# Tuning a minibinder against an XRE family regulator

The target is an XRE family transcriptional regulator from Rhizobiaceae, or possibly one domain of it: MATSKRKKADTDLGTMILRNIAATMERERERRGLNKKELAHLCEMTSPYYLRILDGSANPSLQVITRISTNLKIPLQELMMGQKSGNP

The starting design is a 91-residue minibinder: SLEEIIRSVEAFFGFNEPDADTPDDRAGERLLREAFARNADRIEAALAAFEAAGGRDARLRARLNYVILETIVEGGLDWIRYKERERRRRQ

The site is a mostly helical, largely hydrophobic surface of the target. Leu13 and Ile17 lie on one helix, while Leu62, Ile65, Leu76, Met80 and Met81 come from helices later in the chain, along with the polar Gln63 and Thr66. The binder meets this surface with Phe12 and Phe13 from its first helix, Asp25 from its second, and a long face of its third, running from Asn65 to Ile80.

Each variant is made from, and compared with, the best design so far, called the reference. All structures and binding effects here are computed, and it would take experiments to confirm them.

## 1. S8G and E70D

Together, S8G and E70D are predicted to leave binding about the same, so neither is kept. Position 8, in helix 1, has no lasting target contact as serine or glycine. In helix 3, Glu70 rests against the target's Met81, which the shorter aspartate only grazes. Elsewhere, the binder's Phe15 picks up the target's Leu62, so small losses and gains may cancel.

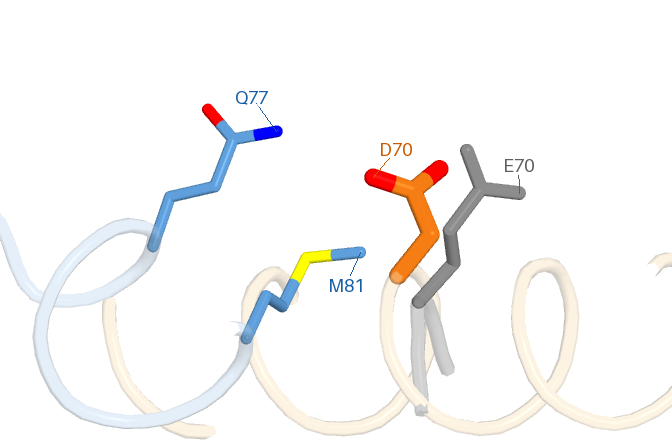
E70D, with the old side chain in gray, the new one in orange, and target residues Gln77 and Met81 in blue. In every panel, a dashed line is a polar contact in that particular model; the text follows the consensus of the predictions, so the two can differ.

## 2. F13S and N65V

The pair F13S and N65V is predicted to weaken binding and is dropped. The ring of Phe13 nestles among the target's Ser61, Leu62, Ile65 and Met80, whereas serine offers only a hydrogen bond between its backbone and that of Leu62. Position 65 trades the target's Leu13 for Met16, the binder shifts, and its Phe15 meets Leu62. Losing a large ring from a hydrophobic patch is the likely cost, though the two mutations are not tested separately.

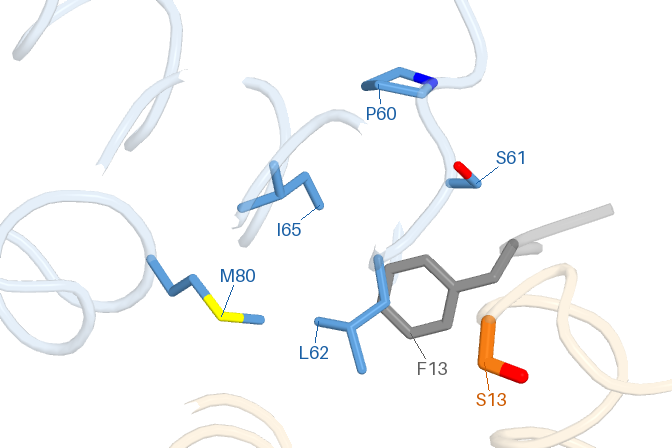
F13S beside target residues Pro60, Ser61, Leu62, Ile65 and Met80.

## 3. R7E

R7E makes little difference to predicted binding. It reverses a charge in helix 1, where neither arginine nor glutamate holds a steady contact with the target. The binder's placement shifts without evident benefit, and Arg7 stays.

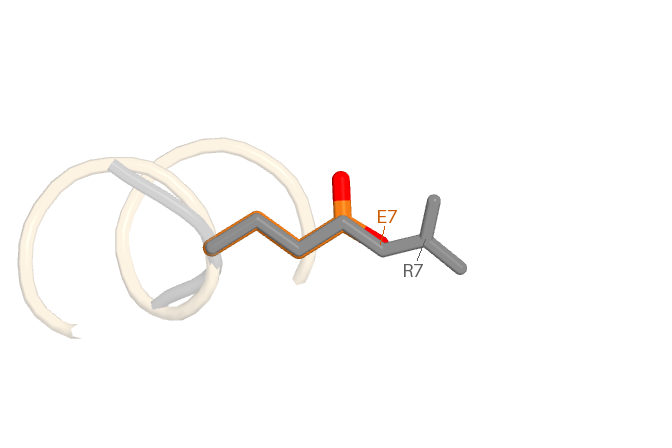
R7E, with the old binder laid onto the new pose and no target residue near enough to draw.

## 4. G55D

With G55D, predicted binding is essentially unchanged, and the reference stands. This loop position has no regular target contact before or after. Elsewhere, the binder's Arg61 forms a salt bridge with the target's Asp12, and its Leu69 reaches the target's Met16. Extra contacts in a model do not always add up to a better design.

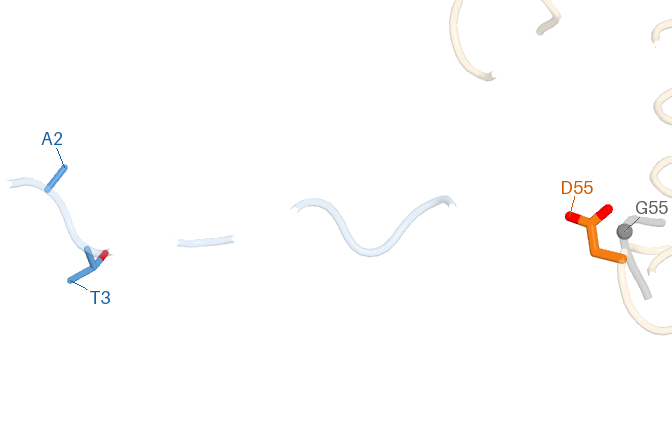
G55D with target residues Ala2 and Thr3.

## 5. L69Y

L69Y is predicted to weaken binding greatly and is discarded. Leu69, in helix 3, lies against the target's Leu13, Ile17 and Met81. Tyrosine keeps these partners and adds Met16, while the binder's Asn65 loses the target's Leu13. One reading is that the bulky ring, with its polar hydroxyl, fits poorly between the helices and disturbs the packing nearby.

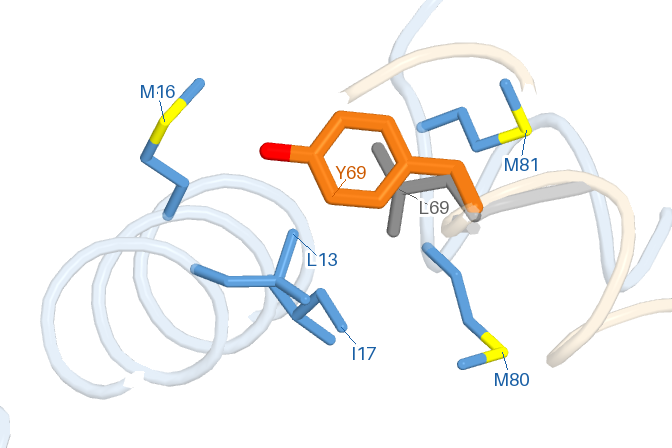
L69Y among target residues Leu13, Met16, Ile17, Met80 and Met81.

## 6. S8Q and G76A

Combining S8Q with G76A sharply weakens predicted binding, so both are left behind. Position 8 still has no steady partner. Gly76, in helix 3, just brushes the target's Leu62, Thr66 and Leu76, and alanine puts a methyl group against Leu62.

The binder shifts: its Asp25 loses a hydrogen bond to the target's Gln63, its Ile72 leaves Met80, and its Trp79 moves from Thr66 to Leu62. Glycine may allow a close approach that even a methyl obstructs, although a contribution from S8Q cannot be excluded.

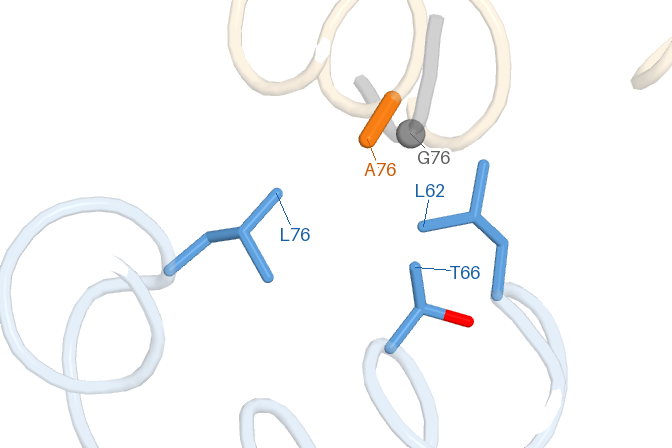
G76A facing target residues Leu62, Thr66 and Leu76.

## 7. I80L

I80L is expected to weaken binding, and isoleucine stays. Both side chains touch the target's Thr66 from helix 3, and the contact that disappears is a distant one, between the binder's Asn65 and the target's Leu13. Isoleucine branches closer to the backbone and may fit better, but the contacts do not clearly explain the result.

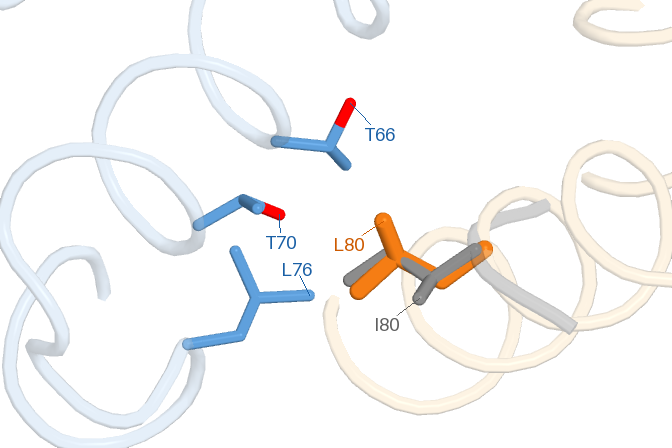
I80L near target residues Thr66, Thr70 and Leu76.

## 8. L69A

L69A is predicted to strengthen binding, and this variant becomes the reference. Alanine gives up the target's Leu13 and Ile17, retaining only Met81. The binder settles differently, with its Phe12 gaining the target's Ala9 and Leu18 and its Arg61 forming a salt bridge to Asp12.

Alongside L69Y, this suggests that space is tight at position 69. A small side chain seems to sacrifice its own contacts so that the rest of the binder sits better.

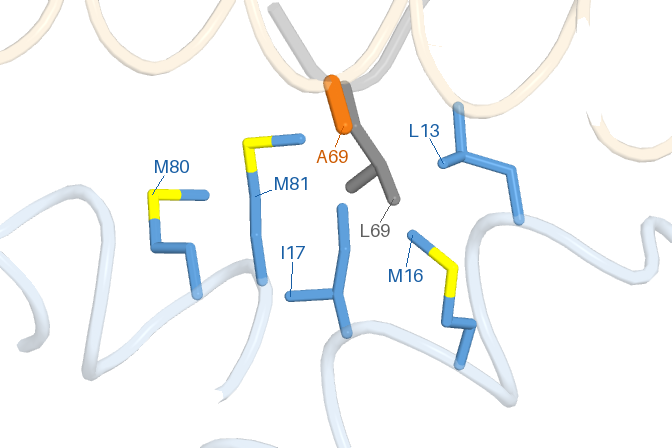
L69A among target residues Leu13, Met16, Ile17, Met80 and Met81.

## 9. D24E and W79F

D24E and W79F together strengthen predicted binding, and both are carried forward. In helix 2, Asp24 hardly reaches the target's Gln63. The longer glutamate hydrogen-bonds to it, while neighboring Asp25 loses its own bond.

In helix 3, Trp79 lies against the target's Gln63 and Thr66 and hydrogen-bonds to the latter, whereas phenylalanine lies against Leu62 and Gln63. The binder's Lys83 now bonds to Thr66, and its Phe13 gains contact with Met80. Both polar target residues thus have new partners, and neither mutation can take the credit alone.

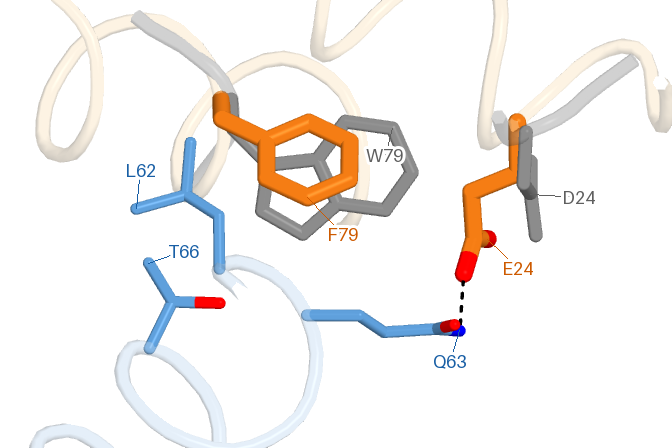
W79F and D24E around target residues Leu62, Gln63 and Thr66.

## 10. E84D

Predicted binding holds steady with E84D, which is not adopted. The mutation shortens an acidic side chain late in helix 3, with no persistent target contact in either form. The binder's Asp25 recovers its hydrogen bond to the target's Gln63, to no clear effect.

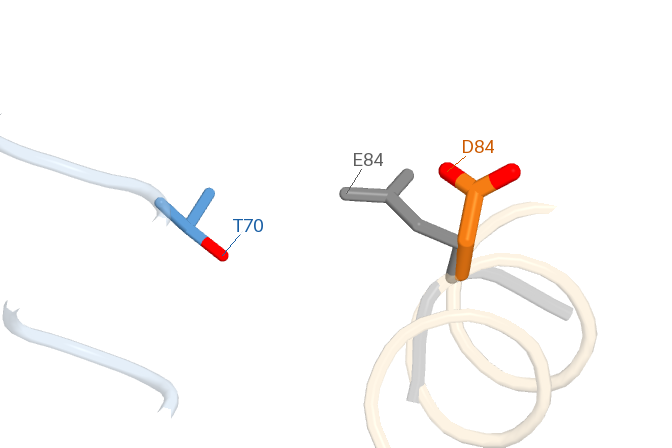
E84D with target residue Thr70.

## 11. G28L and L77N

The variant carrying G28L and L77N is predicted to bind more strongly and takes over as the reference. Gly28, in helix 2, only skims the target's Leu62, but leucine presses against both Leu62 and Gln63. Position 77 touches the target's Leu76 as either leucine or asparagine.

The binder's Leu32 and Ile72 also close in on Leu62 as Phe79 lets go of it. Asp25 replaces Glu24 as the hydrogen-bond partner of Gln63, and Phe13 loses the target's Ser61. Better burial of the hydrophobic Leu62 is a plausible explanation, though L77N may also contribute.

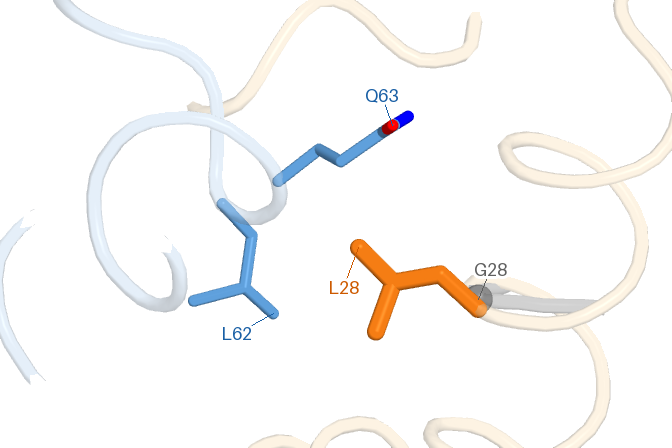
G28L beside target residues Leu62 and Gln63.

## 12. D41A and F79W

Little changes in predicted binding with D41A and F79W, so the reference is retained. Position 41, in helix 2, makes no steady target contact either way. In this setting, phenylalanine and tryptophan at 79 both cover the target's Gln63 and Thr66, suggesting that either ring can serve.

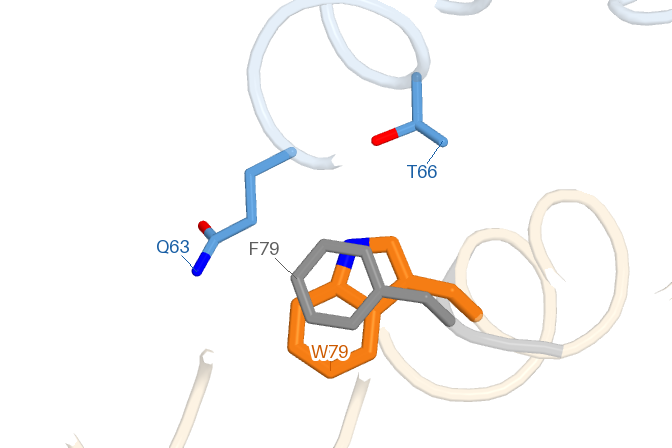
F79W beside target residues Gln63 and Thr66.

## 13. E24S

E24S is predicted to be neutral for binding and is not kept. Glu24 now only grazes the target's Gln63, and serine does the same. With the binder's Asp25 supplying the hydrogen bond, position 24 appears to have little left to do.

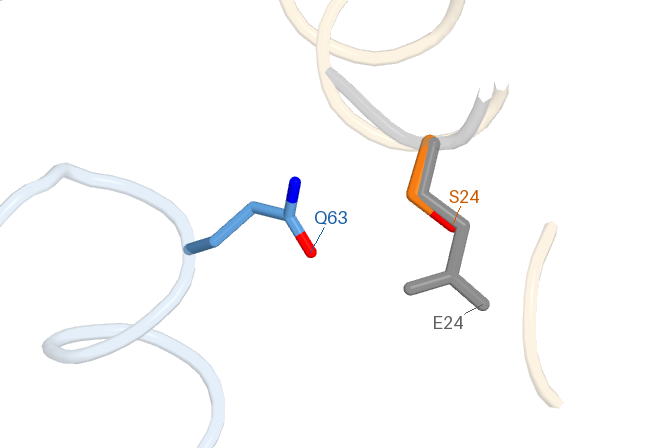
E24S near target residue Gln63.

## 14. S8A and Y66R

S8A with Y66R leaves modelled binding about level, and the reference stays. Ser8 now touches the target's Ala9, a contact that alanine loses. In helix 3, arginine leans on the target's Met81 as Tyr66 does, perhaps because its long hydrocarbon stem can stand in for the ring.

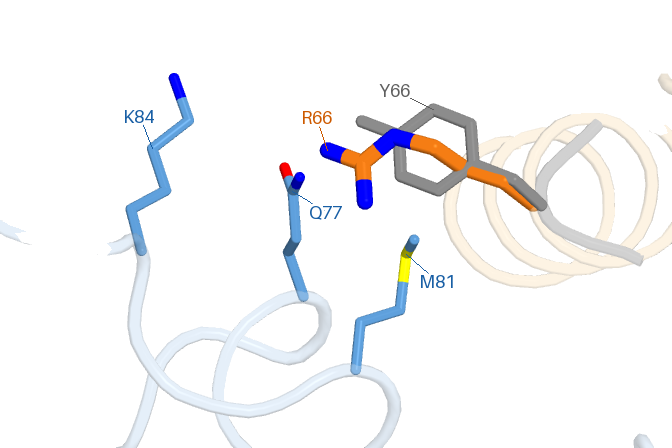
Y66R with target residues Gln77, Met81 and Lys84.

## 15. A69S

A69S neither strengthens nor weakens predicted binding appreciably, so alanine remains. Serine preserves the contact with the target's Met81, while the binder shifts and its Tyr66 reaches the target's Asn87 and Pro88. Tolerance of a small polar residue supports the idea that size matters more than hydrophobicity at position 69.

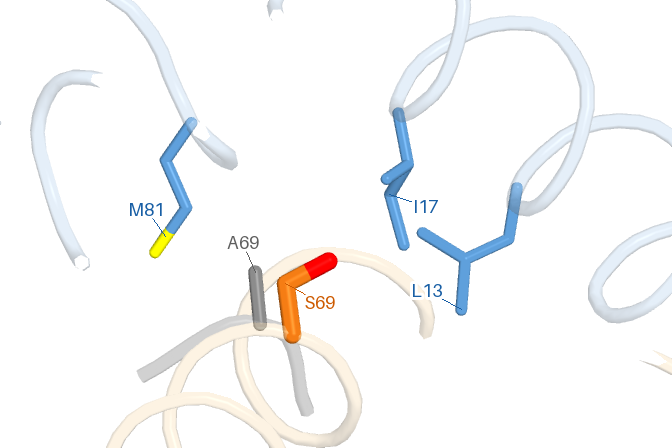
A69S facing target residues Leu13, Ile17 and Met81.

## 16. L28M and I72R

L28M and I72R are predicted to weaken binding severely and are rejected. In the reference, Leu28 contacts the target's Leu62 and Gln63, and Ile72 contacts Leu62 and Met80. The variant cannot be placed reliably on the target, so its contacts are unknown. Burying a charged arginine among hydrophobic residues is a likelier cause than exchanging leucine for methionine, but neither is tested alone.

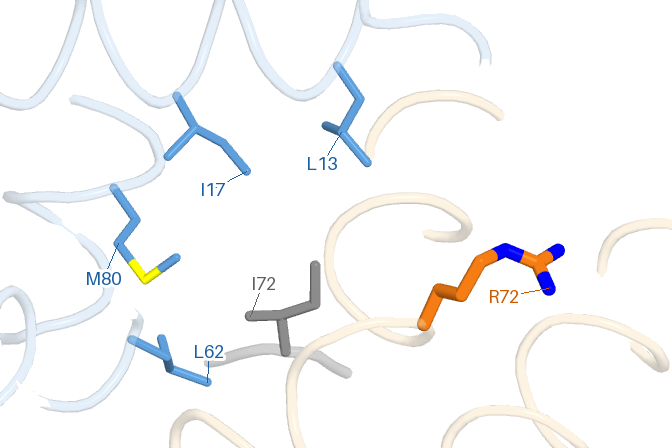
I72R, with the variant laid onto the earlier design's pose, among target residues Leu13, Ile17, Leu62 and Met80.

## 17. N65R and I72V

Predicted binding weakens with N65R and I72V, and neither goes forward. Arginine at 65 maintains asparagine's contact with the target's Leu13. Valine at 72, one carbon smaller than isoleucine, still meets the target's Leu62 but no longer reaches Met80. That lost packing may be the cost, although the paired mutation leaves room for doubt.

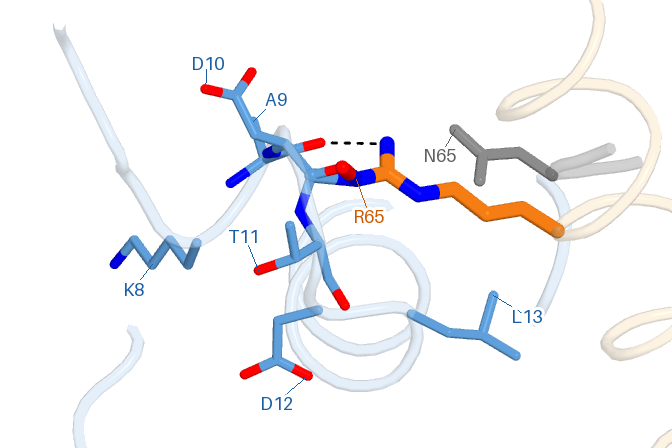
N65R beside the target stretch from Lys8 to Leu13.

## 18. E70H

E70H has no clear effect on predicted binding, and glutamate is retained. Histidine rests on the target's Met81 just as glutamate does. Taken with the earlier aspartate variant, this suggests that position 70 needs neither a precise shape nor a negative charge.

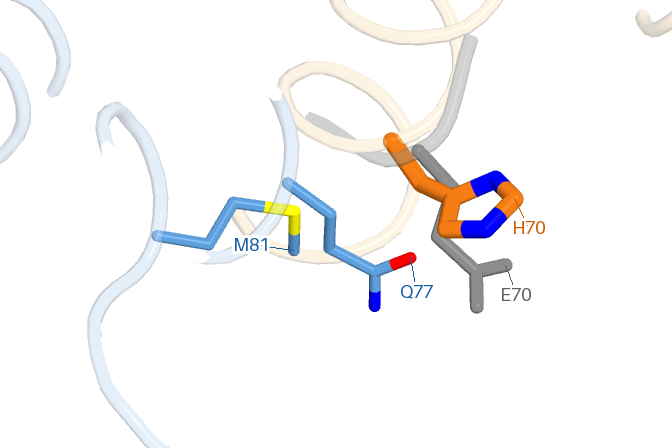
E70H near target residues Gln77 and Met81.

## 19. N65E and Y66F

With N65E and Y66F, binding is predicted to stay much the same, and the reference is unchanged. Glutamate keeps contact with the target's Leu13 but brings a negative charge close to its Asp12. Phenylalanine still lies against the target's Met81, so the tyrosine hydroxyl looks dispensable. Any repulsion between the acids seems either mild or offset by the other mutation.

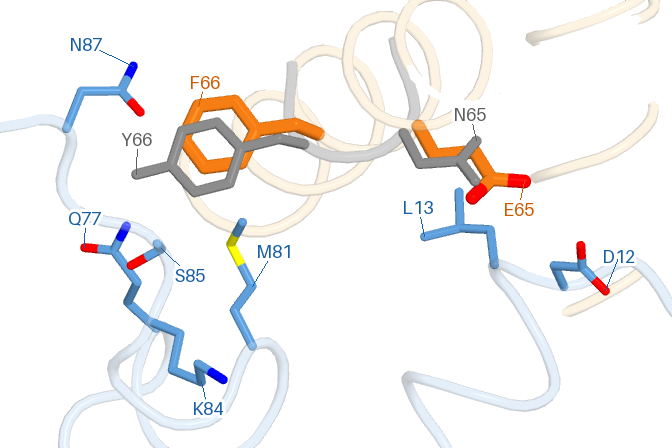
Y66F and N65E with target residues including Asp12, Leu13, Gln77 and Met81.

## The final design

The best design is variant 11, which carries D24E, G28L, L69A, L77N and W79F and is predicted to bind far more strongly than the start. Its interface is modelled with confidence.

Its sequence is: SLEEIIRSVEAFFGFNEPDADTPEDRALERLLREAFARNADRIEAALAAFEAAGGRDARLRARLNYVIAETIVEGGNDFIRYKERERRRRQ

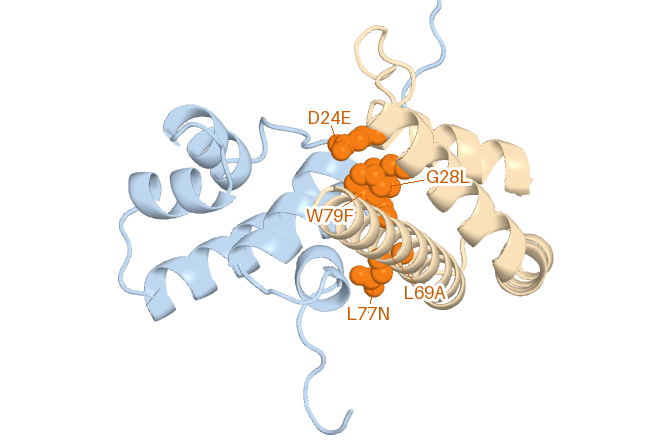
The whole final complex, with the target in pale blue, the binder in pale orange, and side chains that differ from the start as orange spheres.

## What this target wants

The predictions favor hydrophobic coverage of the target's Leu62 and Met80. The binder's Phe13 and Ile72 touch both, while its Phe15, Leu28 and Leu32 help enclose Leu62. Its Val73 extends the packing to the target's Leu76 and Met81, and its Phe12 and Ile68 cover the helix bearing Leu13, though these three positions are never varied.

Small residues appear just as useful where helix 3 comes close to the target, with alanine or serine favored at binder position 69 and probably glycine at 76. Around the target's Gln63 and Thr66, the models favor a hydrogen-bond partner such as Asp25, an aromatic ring at 79, and isoleucine over leucine at 80. Binder positions 7, 24, 41, 55, 66, 70 and 84 tolerate the substitutions tried.

The predictions argue most directly against bulk at 69. From paired mutations, they also caution against adding a side chain at 76, removing the ring at 13, and making 72 either charged or shorter.